Side-chain recognition in a nanobody complex with a DUF6650 family protein

The surface covered by the nanobody was largely helical, with a proline-rich loop along one edge, and it presented aromatic, aliphatic and charged side chains. It belonged to the target, a DUF6650 family protein from Streptosporangiaceae, of which the sequence shown may be a single domain. All structures and binding effects described here were computed, and however plausible, they remain unmeasured predictions.

Target sequence: MGRIPYEITGISTSLFGIQWQKKDTDRKIAHEVIIFLEDRRLLFGDRHVDDEAHCVQSAIQIRAFITEQLKRHKMGRELCLALKAMRSACRHFVDVAGPQGENFGYRMGPIGANRFGLALGDLRAQMGFYIATIATQYKIEVDDDLSTILPPPPKDEDGDPSWLPGFGGQQGDS

Starting nanobody sequence: QVQLQESGGGLVQPGGSLRLSCAASGTISSLNLLGWYRQAPGKERELVASILSERLTQYAESVEGRFTISRDNVKNTLYLQMNSLKPEDTAMYYCRDWQSHSWGQGTQVTVSS

Modelled complex:
Amino acid sequence: MGRIPYEITGISTSLFGIQWQKKDTDRKIAHEVIIFLEDRRLLFGDRHVDDEAHCVQSAIQIRAFITEQLKRHKMGRELCLALKAMRSACRHFVDVAGPQGENFGYRMGPIGANRFGLALGDLRAQMGFYIATIATQYKIEVDDDLSTILPPPPKDEDGDPSWLPGFGGQQGDS
Amino acid sequence: QVQLQESGGGLVQPGGSLRLSCAASGTISSLNLLGWYRQAPGKERELVASILSERLTQYAESVEGRFTISRDNVKNTLYLQMNSLKPEDTAMYYCRDWQSHSWGQGTQVTVSS
Repeated sequence: MGRIPYEITGISTSLFGIQWQKKDTDRKIAHEVIIFLEDRRLLFGDRHVDDEAHCVQSAIQIRAFITEQLKRHKMGRELCLALKAMRSACRHFVDVAGPQGENFGYRMGPIGANRFGLALGDLRAQMGFYIATIATQYKIEVDDDLSTILPPPPKDEDGDPSWLPGFGGQQGDS
Repeated sequence: QVQLQESGGGLVQPGGSLRLSCAASGTISSLNLLGWYRQAPGKERELVASILSERLTQYAESVEGRFTISRDNVKNTLYLQMNSLKPEDTAMYYCRDWQSHSWGQGTQVTVSS
């Protein structure tokens, strides 16, 4: 484990503040969420017409996972809002698709295929931005696959990326 | 319900510039993901650029380096600065707020010699 001294931000306690404990807890929640999302091929896999129902089911699984995190943990406002935004994006994807993906199905022909591509692209764009937000906020590495949907990392004052997907000179392998 | 209104389109020569604006009638949170799409005649609508914050933006490969997306959360306005315009940029441009699922009416950009 090799713990490094915590950030000291409290007024009344120099070693451990309530704000430090809350931020450390939020980081653990965000990390667990990112690990879960890294295993969701919905977010980064090659699309295929036969994948509509599986994509919808995966979006429902993400919604359920996020709901469970929100129920199990008290978290800071910013993390809570980011998780709710992710859940809302997944809810909208399911609403557009129908609960079995029927609005994307082959009965809709080329219109259905176009709607699927638009809806999947919209979902991935939203999720990529919210994942980037929490990865930046809590300095969490994102694996190579999930990194493909993230926007380019913002640069710090030295021109270096604020977060590093997959590779990091100063960060070990994850 | 957020209502979106695009403006700033027009006819421009290749190499020229245009600045698109998208005004929102409702409150837009700093966590709303906003973006520009475009659709040329006979083609699928495609994402051009998206923004969550000034530091979190994404661009289509075809416009990267030429277009700049920005937002003003006080004025509830989304912008797209388009430089070095090419004939293939000719399209109807739409703004979108993902959270409200709203689209604007679109503004036409035509790049021709």

Residues are numbered sequentially along each chain, with no antibody numbering scheme applied. In the starting model, the nanobody's three complementarity-determining regions (CDRs) and part of its framework lay against target helices bearing L81, H92, D122, Q126, F129 and Y130, and CDR2 extended to the target's loop at P151 and P154. Each variant was made from the best design so far, initially the starting sequence, and was compared with it.

1. The mutation I51A shortened a CDR2 isoleucine that only grazed target F129. For this variant, predicted target affinity was lower than for the starting design. No reliable binding geometry emerged, and so marginal a contact hardly explained the loss. An isoleucine at this position commonly points into the nanobody's own core, so alanine may have left CDR2 less well supported.

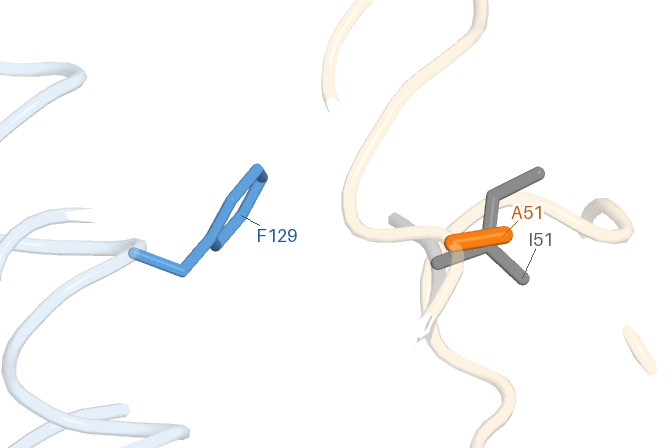
Close-up of I51A near target F129, with the old side chain in gray, the new one in orange and the target's residues in blue. Here and below, any dashes link polar atoms that lie close in one sampled model; the text counts only contacts that most of the models share.

2. T57V replaced a hydroxyl with a methyl group in CDR2, where the threonine made glancing contact with target F129, P151 and P152. The mutation was expected to leave binding about as it was, and the starting design was retained. Valine brushed the same residues just as lightly. The two side chains are nearly identical in shape, and their difference in polarity apparently mattered little so far toward the margin of the interface.

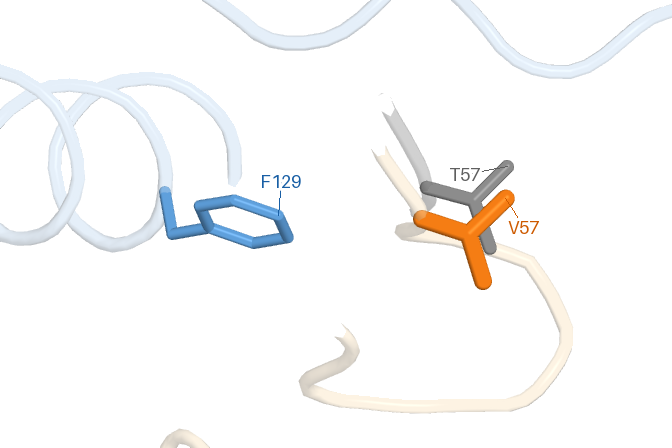
Close-up of T57V with target F129.

3. S50M put a long, flexible thioether in place of a small CDR2 serine that rested against target F129. Seemingly, the variant's affinity for the target, as modelled, was far lower than that of the starting design. The nanobody could no longer be placed with confidence. Methionine is often a good partner for an aromatic ring, but serine already reached F129, and a longer side chain probably found no room between the two proteins.

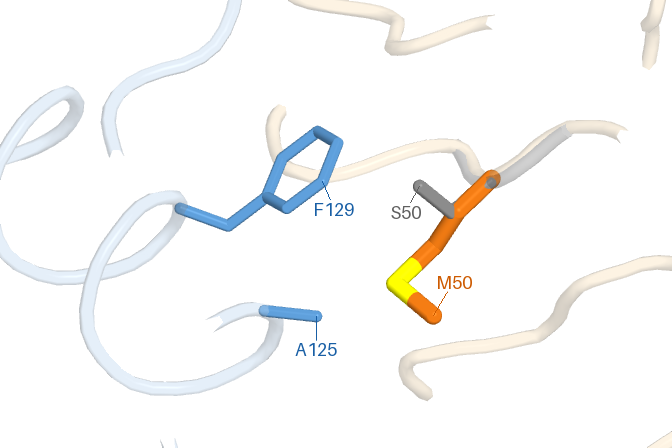
Close-up of S50M with target A125 and F129, the variant superimposed on the earlier design's pose.

4. L33R introduced a positive charge into CDR1, at a leucine that lay against target Q126 and F129. With this mutation in the binder, predicted affinity for the target fell sharply. The model gave no dependable arrangement of the complex. Leucine offered a compact nonpolar surface to the target helix, whereas arginine is longer and costly to strip of water, and either property could have made it a poor fit.

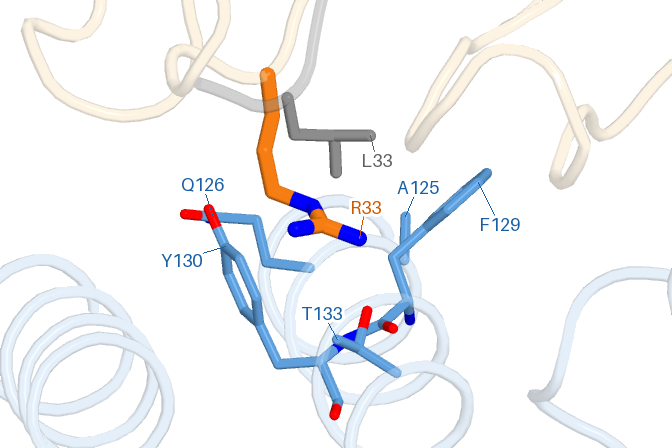
Close-up of L33R with target A125, Q126, F129, Y130 and T133, the variant superimposed on the earlier design's pose.

5. N32F and R55I were made together. N32, in CDR1, had only a slight contact with target Y130, while R55, in CDR2, leaned on target P154 and formed a hydrogen bond to the backbone of K155. The double variant had a lower computed affinity than the starting design, and its position on the target was uncertain. Isoleucine could not have supplied the arginine's side-chain hydrogen bonding, and phenylalanine may have crowded CDR1, but the effects of the two mutations could not be separated.

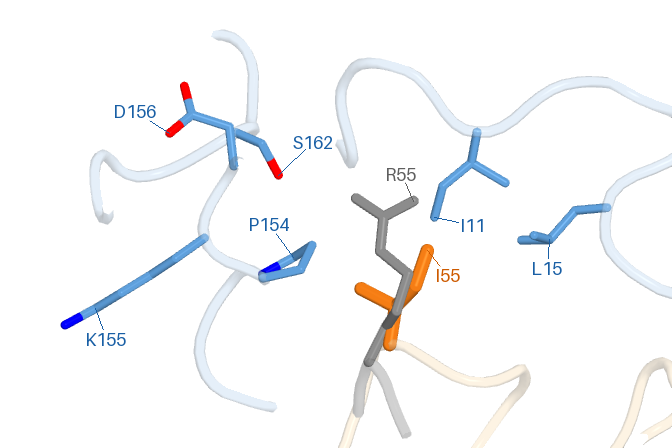
Close-up of R55I with target I11, L15, P154, K155, D156 and S162.

6. R96E reversed the charge of a CDR3 arginine that formed a salt bridge with target D122. The mutation was expected to weaken binding greatly, and no well-defined complex was obtained. In the original geometry, glutamate would have set one carboxylate opposite another, exchanging attraction for repulsion. Target D122 also accepted a hydrogen bond from nanobody Y37, so the disturbance may have spread beyond the salt bridge.

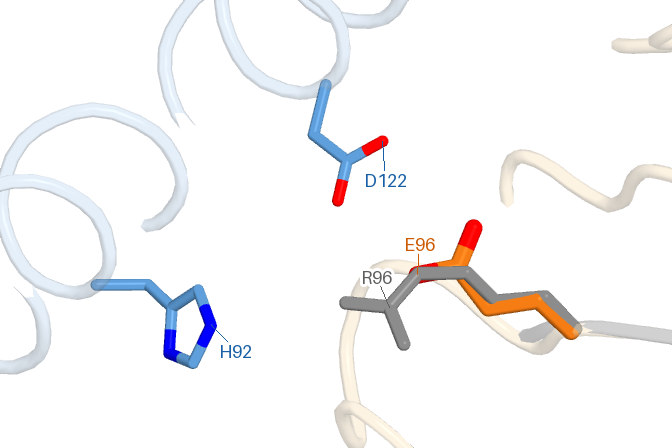
Close-up of R96E with target H92 and D122, the variant superimposed on the earlier design's pose.

7. L56V removed one carbon from a CDR2 leucine that touched both target F129 and P154. The variant's modelled affinity appeared lower than that of the starting design, which therefore remained the best design so far. The new contacts could not be assigned reliably. Valine is still nonpolar, but it is shorter and branches closer to the backbone, and it may have failed to span the space between the target's helix and its loop.

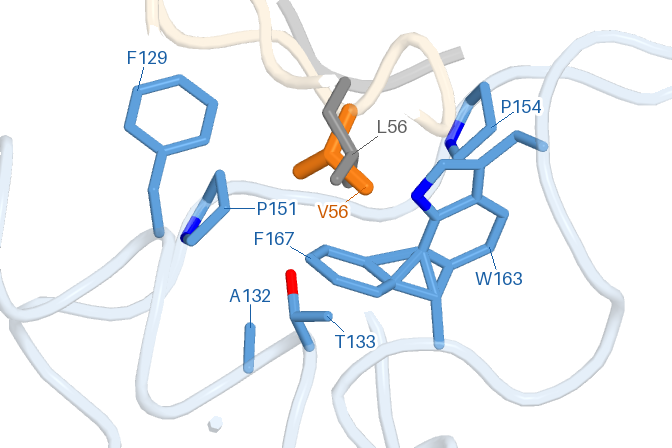
Close-up of L56V with target F129, A132, T133, P151, P154, W163 and F167.

8. L31F placed an aromatic ring in CDR1, where the leucine side chain met target L81 and its backbone formed a hydrogen bond with target Y130. Predicted affinity rose, and the variant became the best design so far. Phenylalanine kept both interactions, so no new partner accounted for the gain. Its broader, flatter side chain may simply have covered the nonpolar surface around L81 more completely while leaving the backbone where it was.

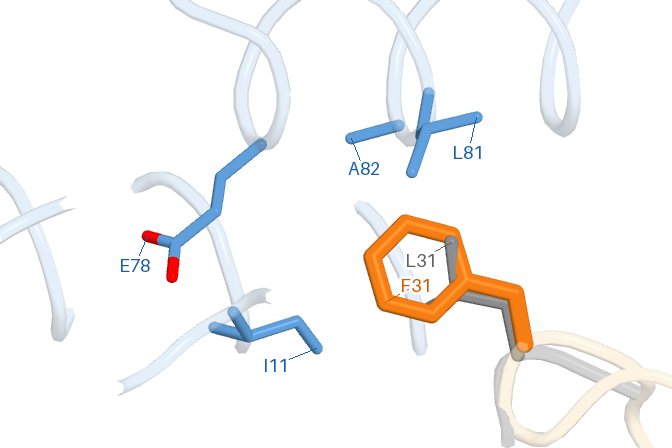
Close-up of L31F with target I11, E78, L81 and A82.

9. L52F and H101F were introduced together into the design carrying F31. L52, in CDR2, nestled against target F129 and Y130, and H101, in CDR3, lay against target H92 and formed a hydrogen bond with it. Relative to the best design so far, this variant's predicted affinity was much lower, and it had no convincing binding mode. A ring at position 52 may have been too bulky beside the target's aromatic side chains, and phenylalanine at 101 could not reproduce the histidine's hydrogen bond. Either mutation, or both, could have been responsible.

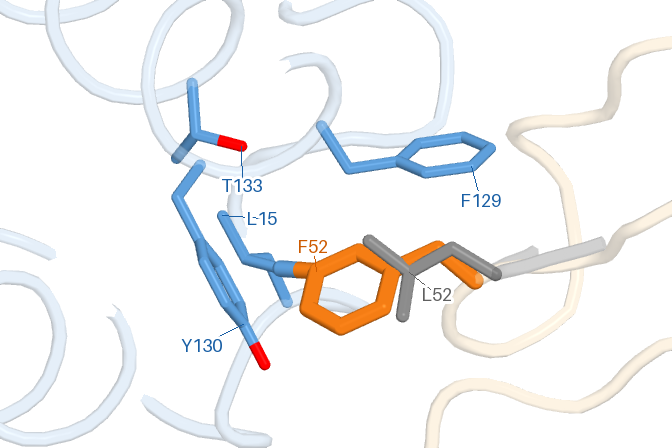
Close-up of L52F with target L15, F129, Y130 and T133.

10. L52I exchanged the same leucine, in contact with target F129 and Y130, for its isomer, with H101 left in place. This mutation was expected to weaken binding severely, and the docking of the nanobody again became uncertain. Because volume and hydrophobicity were essentially unchanged, shape was the likely cause. Moving the branch point next to the backbone may have spoiled the fit against the two rings or altered the conformation of CDR2.

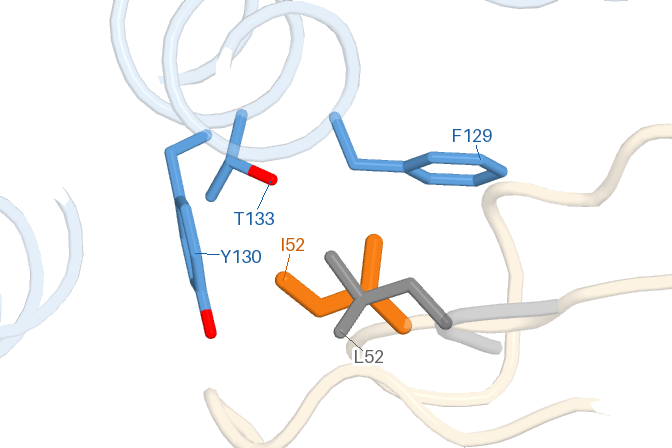
Close-up of L52I with target F129, Y130 and T133.

11. F31W enlarged the CDR1 ring that rested on target L81, at the residue whose backbone bonded to target Y130. In the calculations, the variant's affinity seemed lower than that of the best design so far, and F31 was kept. Tryptophan preserved the hydrogen bond and spread across target E78, L81, A82, Y130 and T133, so the contacts alone did not explain the decline. The indole may have been accommodated only with some strain, or by shielding polar groups from water. With leucine and tryptophan both less favored, phenylalanine appeared closest to the size of the site.

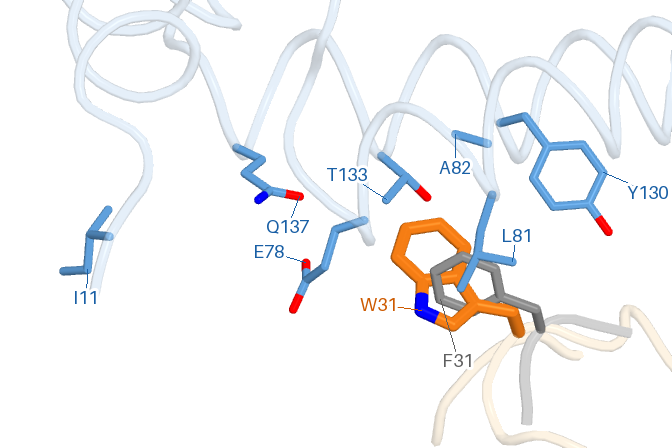
Close-up of F31W with target I11, E78, L81, A82, Y130, T133 and Q137.

12. L33Y and R96K altered, respectively, the CDR1 leucine lying on target Q126 and F129 and the CDR3 arginine paired with target D122. When both were put into the binder, computed affinity dropped steeply, and no trustworthy model of the complex resulted. Tyrosine, like the earlier arginine, may have been too large for position 33. Lysine kept the positive charge at 96 but lacked the reach and the planar hydrogen-bonding group of arginine. Since they were tested together, neither explanation could be singled out.

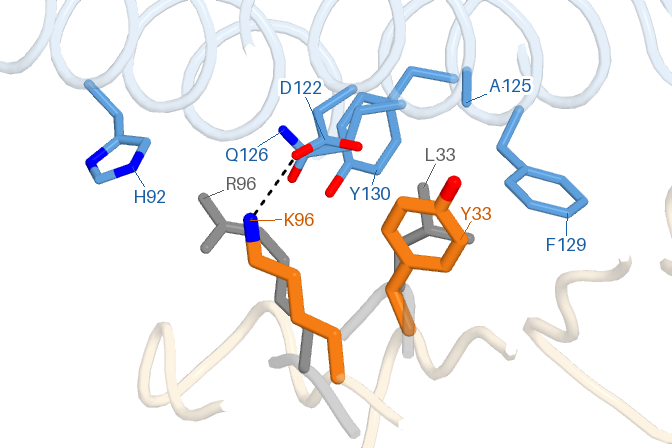
Close-up of L33Y and R96K with target H92, D122, A125, Q126, F129 and Y130.

13. W98F reduced the size of a CDR3 aromatic side chain that lay over target D122 and Q126. Predicted target affinity was far higher for this variant, which became the best design so far and carried both F31 and F98. Phenylalanine touched the same target residues, while framework Y37 of the nanobody gained a contact with target L118. The smaller ring may have allowed the nanobody to settle closer to the helix, so that part of the benefit arose away from the mutated position.

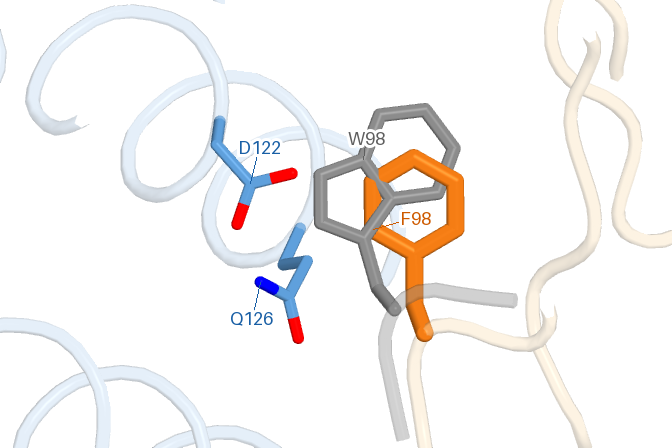
Close-up of W98F with target D122 and Q126.

14. F98H replaced the phenyl ring lying on target D122 and Q126 with a smaller, polar imidazole. The mutation was expected to weaken binding, and it was not carried forward. Histidine maintained contact with both residues, and nanobody H101 even regained a hydrogen bond to target H92, so no lost interaction explained the result. Although D122 and Q126 have polar ends, a ring can rest on their methylene groups, and histidine probably provided less nonpolar surface there while costing more to desolvate.

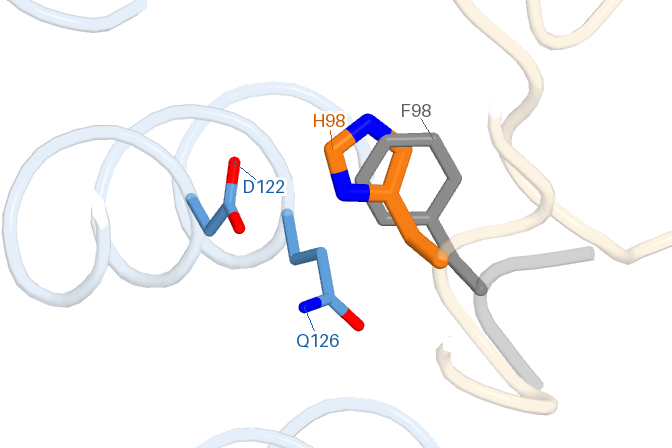
Close-up of F98H with target D122 and Q126.

15. S53T and Q58R were made together in CDR2. S53 had no persistent contact with the target, whereas Q58 lay against target F129 and P151. The variant's modelled affinity appeared higher than that of the best design so far, and both mutations were carried forward. T53 likewise made no lasting contact. R58 retained the glutamine's partners, extended to target I149 and P152, and formed hydrogen bonds to the backbone of T148, I149 and L150, while nanobody R55 lost its bond to target K155. Arginine is well suited to the carbonyl oxygens left exposed where a helix ends, which offered a plausible reason for the gain, but an indirect contribution from T53 could not be excluded.

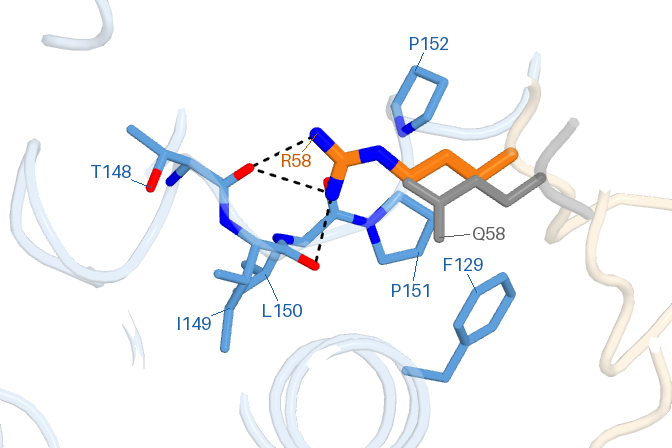
Close-up of Q58R with target F129, T148, I149, L150, P151 and P152.

16. F98W returned tryptophan to CDR3 in the design now carrying T53 and R58, in which F98 touched target D122, A125 and Q126. With this mutation, predicted affinity fell, and F98 was retained. Tryptophan remained in contact only with Q126, although nanobody R55 recovered its hydrogen bond to the backbone of target K155. The larger ring presumably could not sit as closely against the helix, in agreement with the earlier comparison of these two side chains.

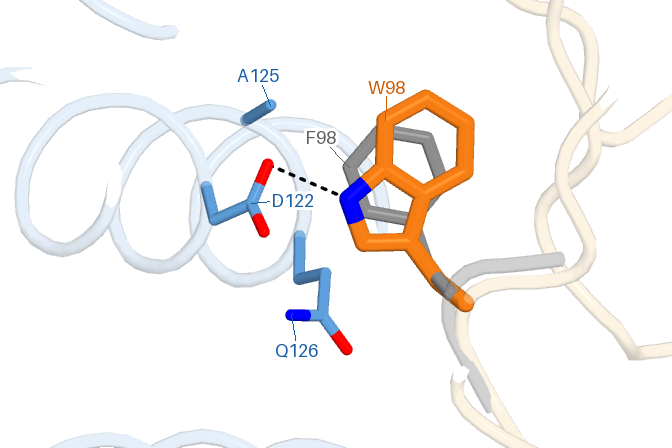
Close-up of F98W with target D122, A125 and Q126.

The best design overall was that of variant 15. It differed from the start by L31F, S53T, Q58R and W98F, its predicted binding was far stronger, and its interface was modelled with confidence.

Final nanobody sequence: QVQLQESGGGLVQPGGSLRLSCAASGTISSFNLLGWYRQAPGKERELVASILTERLTRYAESVEGRFTISRDNVKNTLYLQMNSLKPEDTAMYYCRDFQSHSWGQGTQVTVSS

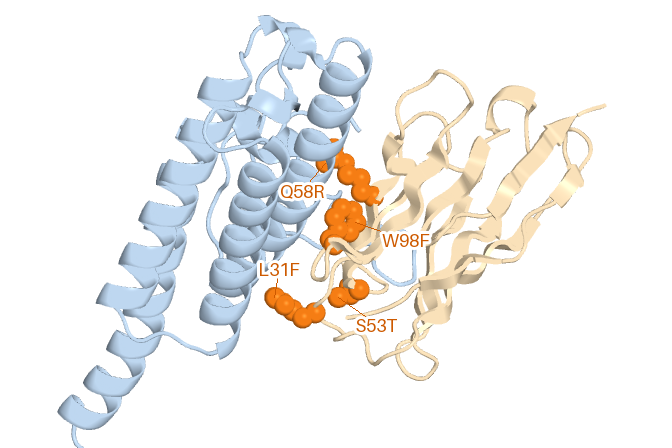
The whole final complex, with the target in pale blue, the binder in pale orange and the side chains that differ from the start as orange spheres.

The predictions favored a binder that fitted closely around target F129 and Y130, using leucines at nanobody positions 33, 52 and 56 and a small serine at 50, with isoleucine retained at 51. They favored phenylalanine at 31, against target L81 and A82 with its backbone bonded to Y130, and again at 98, over target D122, A125 and Q126. The preferred polar anchors were R96, paired with target D122 and accompanied by Y37, and R58, adopted together with T53, reaching the target backbone from T148 to L150. In the final model, framework Y37, R45 and W103 also covered target L118, and nanobody E44 formed a salt bridge with target R47, although these positions were never varied.

The predictions argued against a long side chain at 50, arginine at 33, a negative charge facing target D122, and shortening or rebranching the aliphatic residues at 51, 52 and 56. They also disfavored tryptophan at 31 or 98 and histidine at 98, while the peripheral position 57 accepted threonine or valine. On this surface, the calculations rewarded side chains of matching size and shape more consistently than added bulk or additional contacts.